The binder in this exercise covers a patch of short strands and loops on an F5/8 type C domain-containing protein from Sporadotrichida, a surface that mixes nonpolar side chains, charged groups and exposed backbone. All structures and outcomes here are computed predictions, and none comes from an experiment.

Target sequence: MEVKCATSFDERFDPNNVLNKDSKKFWVTTGLYPHELLIDLGGTKPINEIKFISTGARKIVIEGCKTTNASEFKKVGESKELMNKTGIQNETVRLTDAAPYCLIKFTIQEGWDDFTSVHNIDFN

Starting binder sequence: GNELKEKIQILLSLAASFDPPLAEEMKRYAKENPGKSDEEIAAVYAEMLEELFAKRGQRIRVN

The 63-residue minibinder lays its first helix across the patch, while a loop and short strand at its C-terminus run alongside target residues E2 to E11. Each candidate makes one or more swaps in the incumbent, the best design so far, and is compared with it. Swaps always name binder residues.

What does S13K, in the first helix, do?

Result: The candidate ranks far worse. Serine only grazes target A70, F73 and K105, and with lysine the binder cannot be placed reliably. A long, positive side chain may be unwelcome beside target K105.

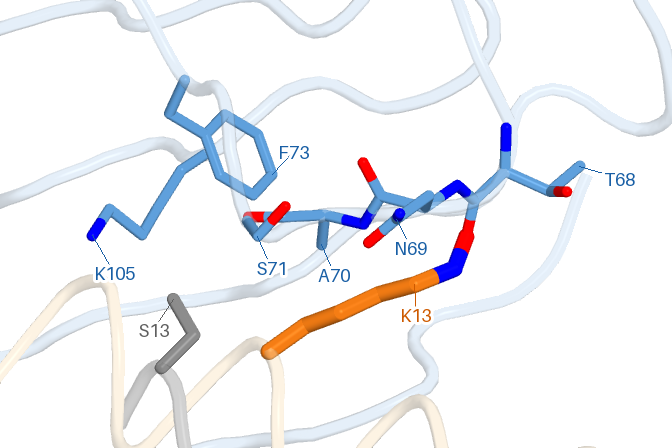
S13K near target A70, F73 and K105, with the old side chain gray, the new one orange and target residues blue. Each close-up shows one of several predicted models, with close polar atoms joined by dashes; the discussion ignores those that don't recur across predictions.

How does L14F, one position along, fare?

Result: It is a poorer predicted binder. Leucine rests against target C5 and T7, whereas the phenylalanine version has no dependable docking. The ring is possibly too bulky for that space.

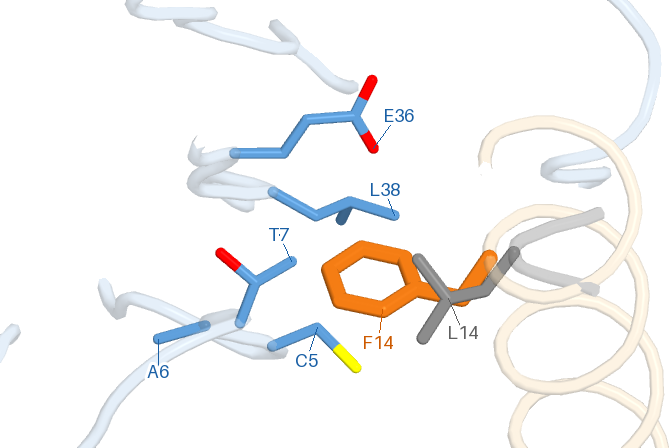
L14F with target C5, T7, E36 and L38.

What happens with F18L in the first helix, R56H in the third and Q58M in the loop?

Result: Together they are predicted to be very damaging. Originally, F18 lies against target T7, P34 and E36, R56 skims target G31 to P34, and Q58 hydrogen-bonds to the backbone of target T7 and L32. Methionine's side chain cannot make those bonds, but the new complex is too uncertain to blame any one swap.

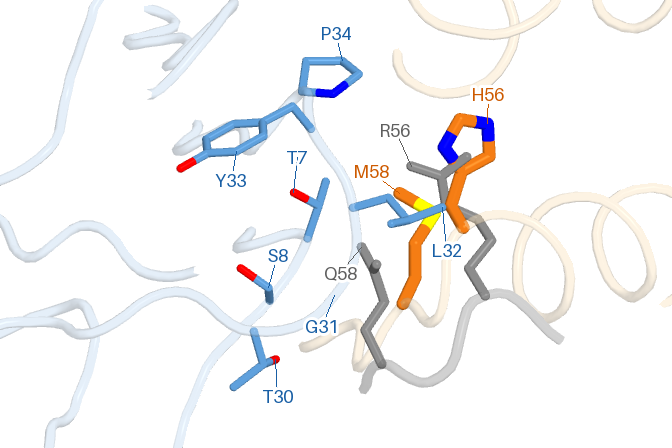
Q58M and R56H with target T7, S8 and T30 to P34.

What is the effect of R61K, in the binder's strand?

Result: The ranking is about the same, and the incumbent stays. Like arginine, lysine touches target F9 and P15, forms a salt bridge with target D14 and keeps the backbone hydrogen bond to target A6. One long, positive side chain seems to stand in for the other.

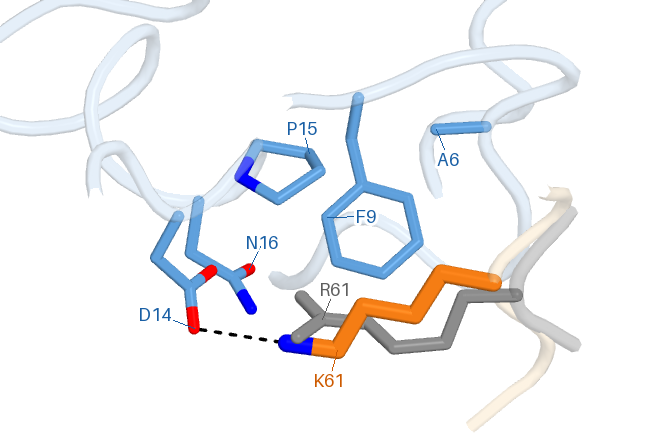
R61K with target A6, F9, D14 and P15.

How do Q9F in the first helix, R59H in the loop and N63G in the strand fare together?

Result: The candidate ranks far worse. Q9 is peripheral, but R59 has a salt bridge with target E11, and N63 hydrogen-bonds to target E2 and the backbone of V3 and K4. Histidine is shorter and mostly neutral, and glycine has no side chain, so either could cost polar contacts. No trustworthy arrangement emerges to check this.

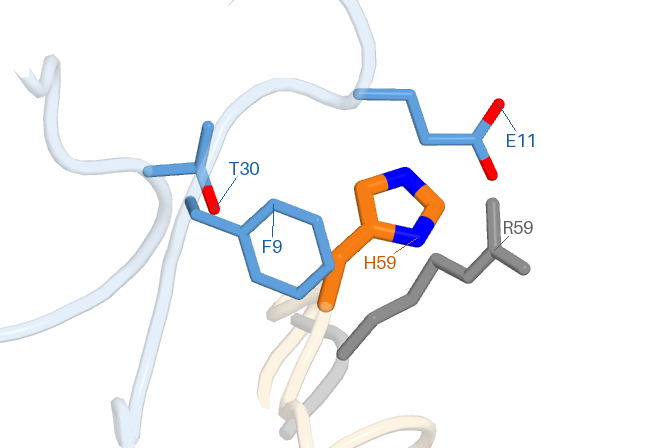
R59H with target F9, E11 and T30.

What does R56I, in the third helix, do?

Result: The modelled interaction gets much weaker, and the binder's position becomes uncertain. Arginine only brushes target G31 to P34, so its contacts do not explain a loss this large.

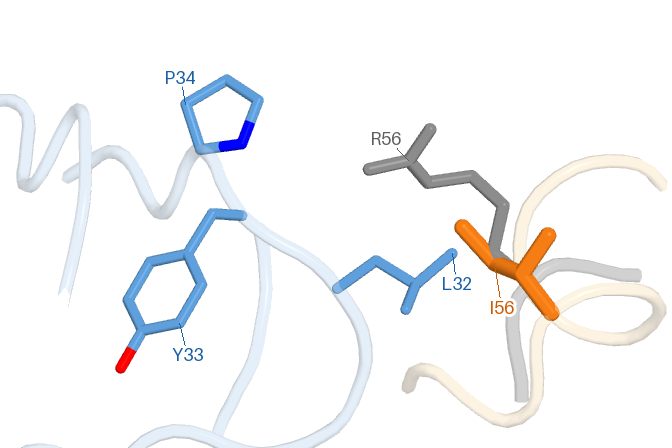
R56I with target L32, Y33 and P34.

What follows from I60V, in the loop?

Result: The candidate ranks better and becomes the incumbent. Valine is one carbon smaller than isoleucine, yet both lean on target T7, so the contacts leave the gain unexplained.

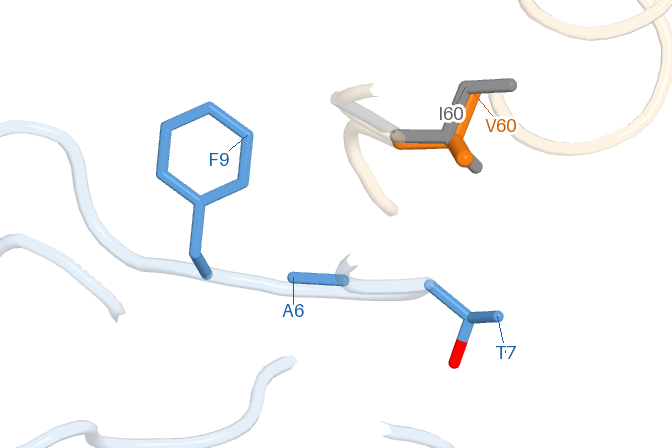
I60V with target A6, T7 and F9.

How does R61Y, in the strand, compare?

Result: It is a better predicted binder and is carried forward with I60V. Tyrosine gives up the salt bridge to target D14 but keeps the backbone bond to A6 and the contacts with F9 and P15. It also spreads over target V3 to A6 and hydrogen-bonds to N16. A broad ring with a polar tip appears to suit this site better than either positive side chain, even though binder V60 and V62 lose their target contacts.

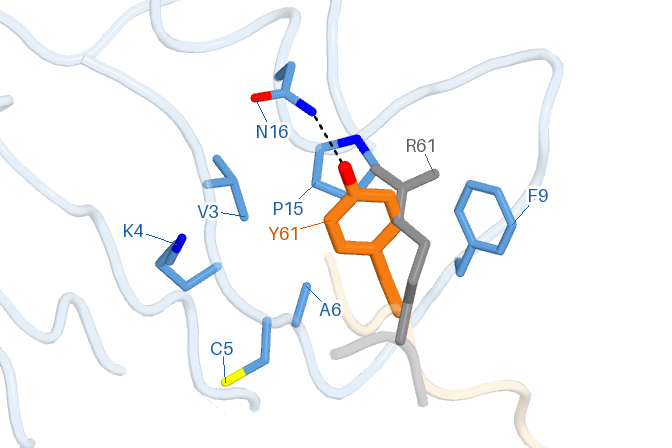
R61Y with target V3 to A6, F9, P15 and N16.

What does F18H, in the first helix, do?

Result: The swap is predicted to be highly damaging. Histidine hydrogen-bonds to target E36 but loses phenylalanine's snug fit against T7, P34 and E36. Binder S17 also loses its own bond to that glutamate. The new polar contact seems a poor trade for nonpolar coverage.

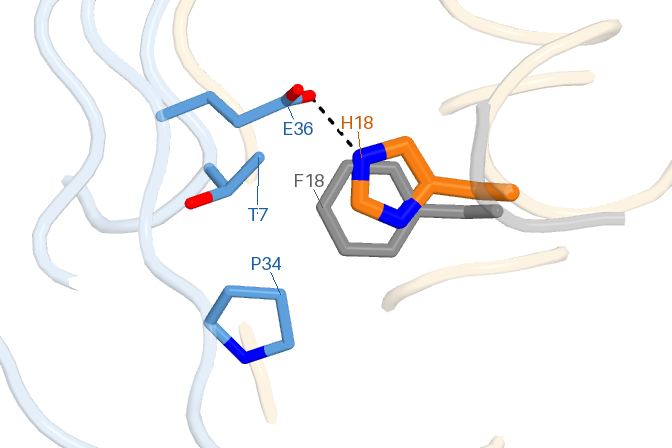
F18H with target T7, P34 and E36.

What about F18R at the same position?

Result: This candidate ranks far worse. Arginine hydrogen-bonds to the backbone of target P34 but replaces none of the ring's close packing. Binder Q58 also shifts a backbone-directed bond from target L32 to T30, suggesting that the disturbance reaches the loop.

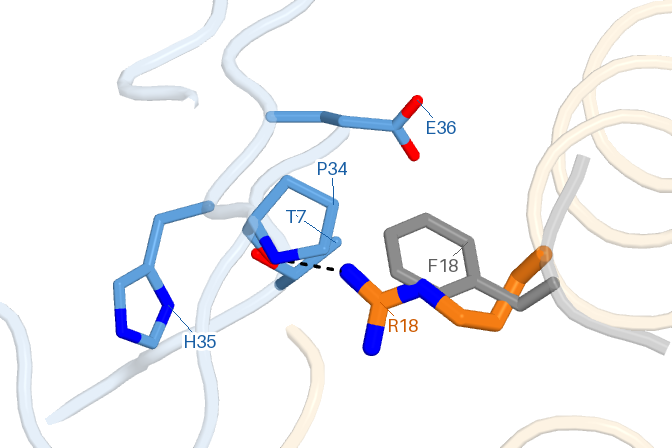
F18R with target T7 and P34 to E36.

What is the effect of Q58L, in the loop?

Result: The modelled interaction gets far weaker. Glutamine touches target G31 and hydrogen-bonds to the backbone of T7 and L32, while the leucine version has no reliable placement. Leucine is similar in size but nonpolar, so the missing amide is the likely cause.

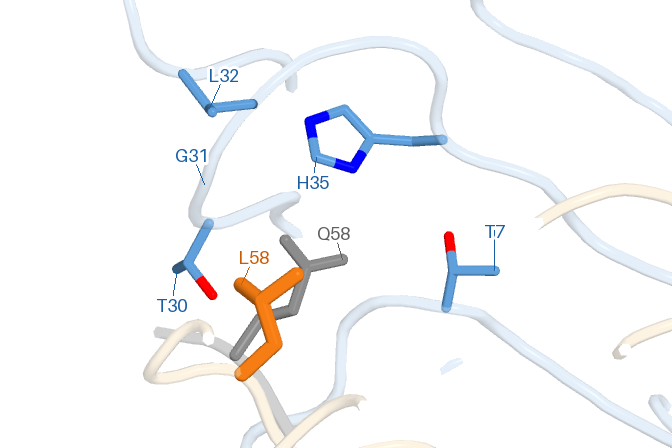
Q58L with target T7, T30, G31 and L32.

How does F18K, in the first helix, fare?

Result: It is a poorer predicted binder. Lysine hydrogen-bonds to the backbone of target P34 and still lies against T7, which may be why it costs less than histidine or arginine. However, the ring's packing with target P34 and E36 is gone, and binder Q58 trades its bonds to target T7 and L32 for a bond to T30.

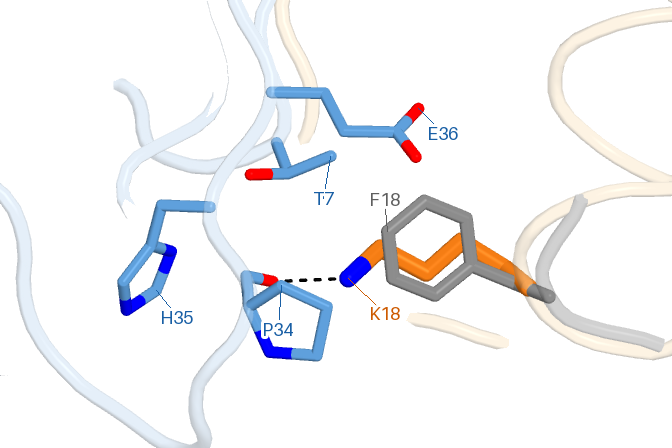
F18K with target T7 and P34 to E36.

What happens with S17D, in the first helix?

Result: The swap is predicted to be advantageous and joins I60V and R61Y in the incumbent. Serine hydrogen-bonds to target E36, whereas aspartate rests against it and forms a salt bridge with target K105. That pairing apparently outweighs having two negative charges close together.

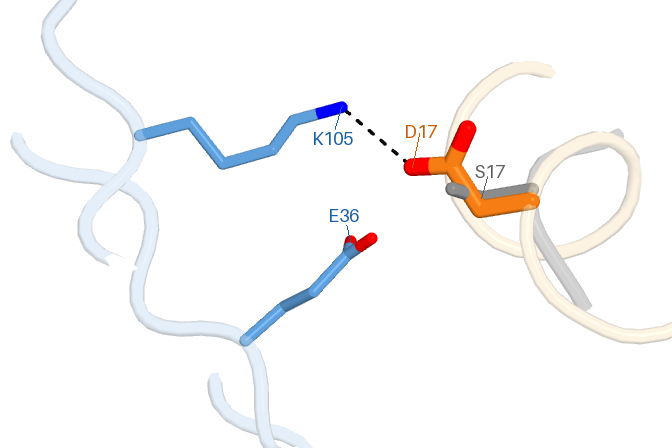
S17D with target E36 and K105.

What comes of E6I and Q9E in the first helix, with F53Y in the third?

Result: The candidate ranks far worse, and its docking is unresolved. In the incumbent, E6 hydrogen-bonds to target T68, Q9 grazes target N69 and A70, and F53 contacts target T7. Isoleucine cannot supply that hydrogen bond, but the added charge or the added hydroxyl could also be responsible.

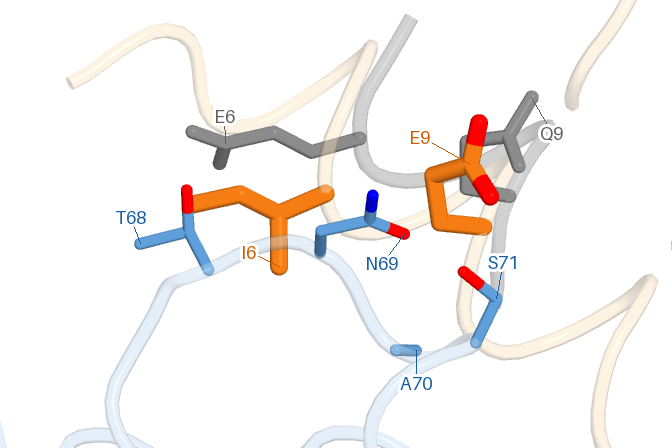
E6I and Q9E with target T68 to S71.

How does R59K, in the loop, compare?

Result: It is predicted to be tolerated, with no clear gain, so the incumbent keeps arginine. Both residues lie against target F9, bond to it backbone to backbone and form a salt bridge with target E11. Either long, positive side chain seems to serve.

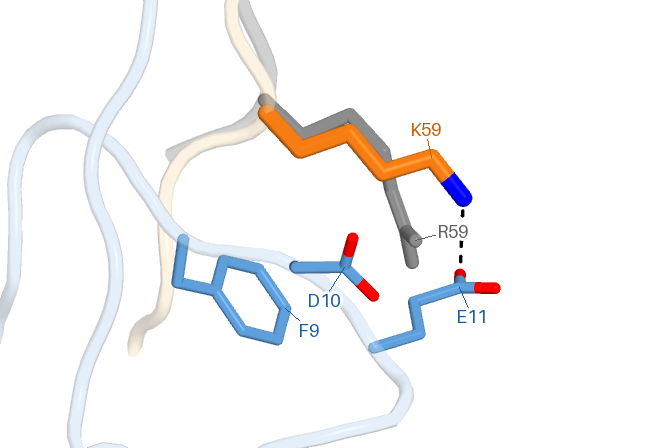
R59K with target F9, D10 and E11.

What do S13K and F18E in the first helix do together with Y61V in the strand?

Result: The modelled interaction gets much weaker, with no dependable binding geometry. The candidate removes the rings that cover target T7 and P34 (binder F18) and target F9 and P15 (binder Y61). It also repeats S13K, already damaging alone, so the swaps' separate effects are unknown.

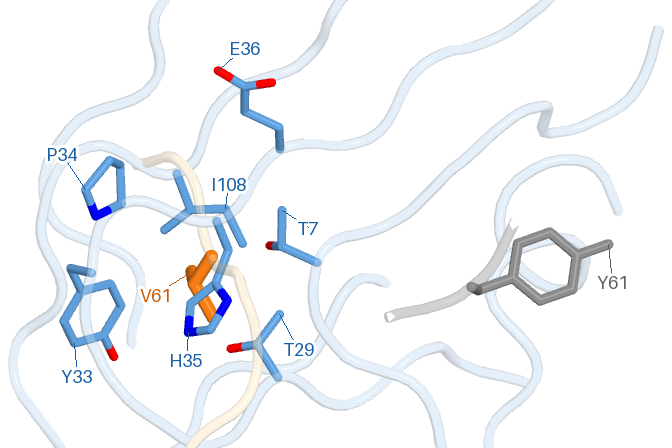
Y61V, with the variant laid onto the earlier design's pose, shown with target T7, T29, Y33 to E36 and I108.

How do E6D, Q9N and S13N, all in the first helix, fare?

Result: The candidate ranks better, and all three swaps are kept. D6 preserves glutamate's hydrogen bond to target T68 and adds contact with N69, while N9 stays peripheral. Where serine hardly reaches the target, N13 rests against F73 and hydrogen-bonds to K105. A neutral amide plausibly suits that spot better than lysine does, although no swap is tested alone to earn the credit.

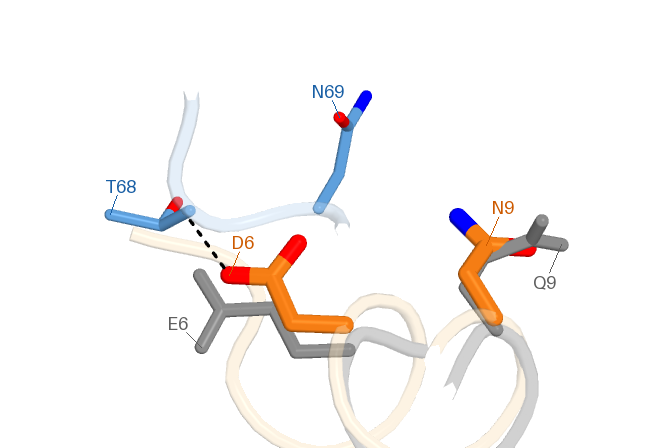
E6D and Q9N with target T68 and N69.

The best design overall carries E6D, Q9N, S13N, S17D, I60V and R61Y. It ranks far better than the start, and its interface is predicted with confidence.

Final binder sequence: GNELKDKINILLNLAADFDPPLAEEMKRYAKENPGKSDEEIAAVYAEMLEELFAKRGQRVYVN

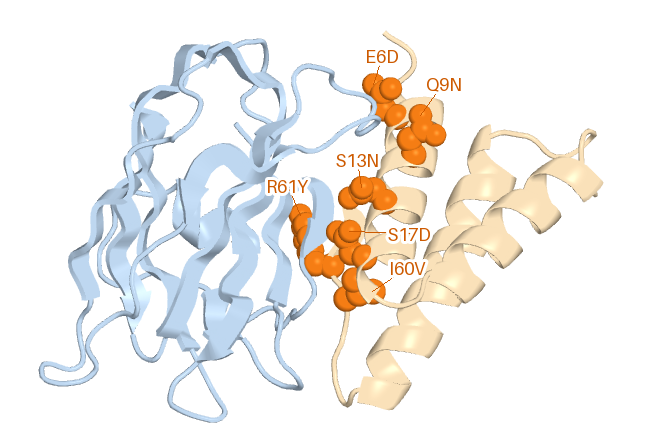
The whole final complex, with the target pale blue, the binder pale orange and side chains that differ from the start as orange spheres.

Along the binder's first helix, the predictions favor a nonpolar core with polar edges. Keep phenylalanine at 18 against target T7, P34 and E36, and leucine at 14 by target C5, with I10 covering target L38 and A70. Aspartate at 17 pairs with target K105. The best design also offers that lysine an asparagine at 13, and gives target T68 an aspartate at 6, though these are supported only as part of a group.

In the binder's loop and strand, the predictions favor glutamine at 58 to bond with the target's backbone, arginine or lysine at 59 for target E11, valine at 60, and tyrosine at 61 to cover target F9 and P15 and reach N16. Backbone pairing from binder positions 59, 61 and 63 holds this segment along the target.

The predictions argue against lysine at binder position 13, phenylalanine at 14, polar or charged replacements at 18, leucine at 58 and isoleucine in place of R56.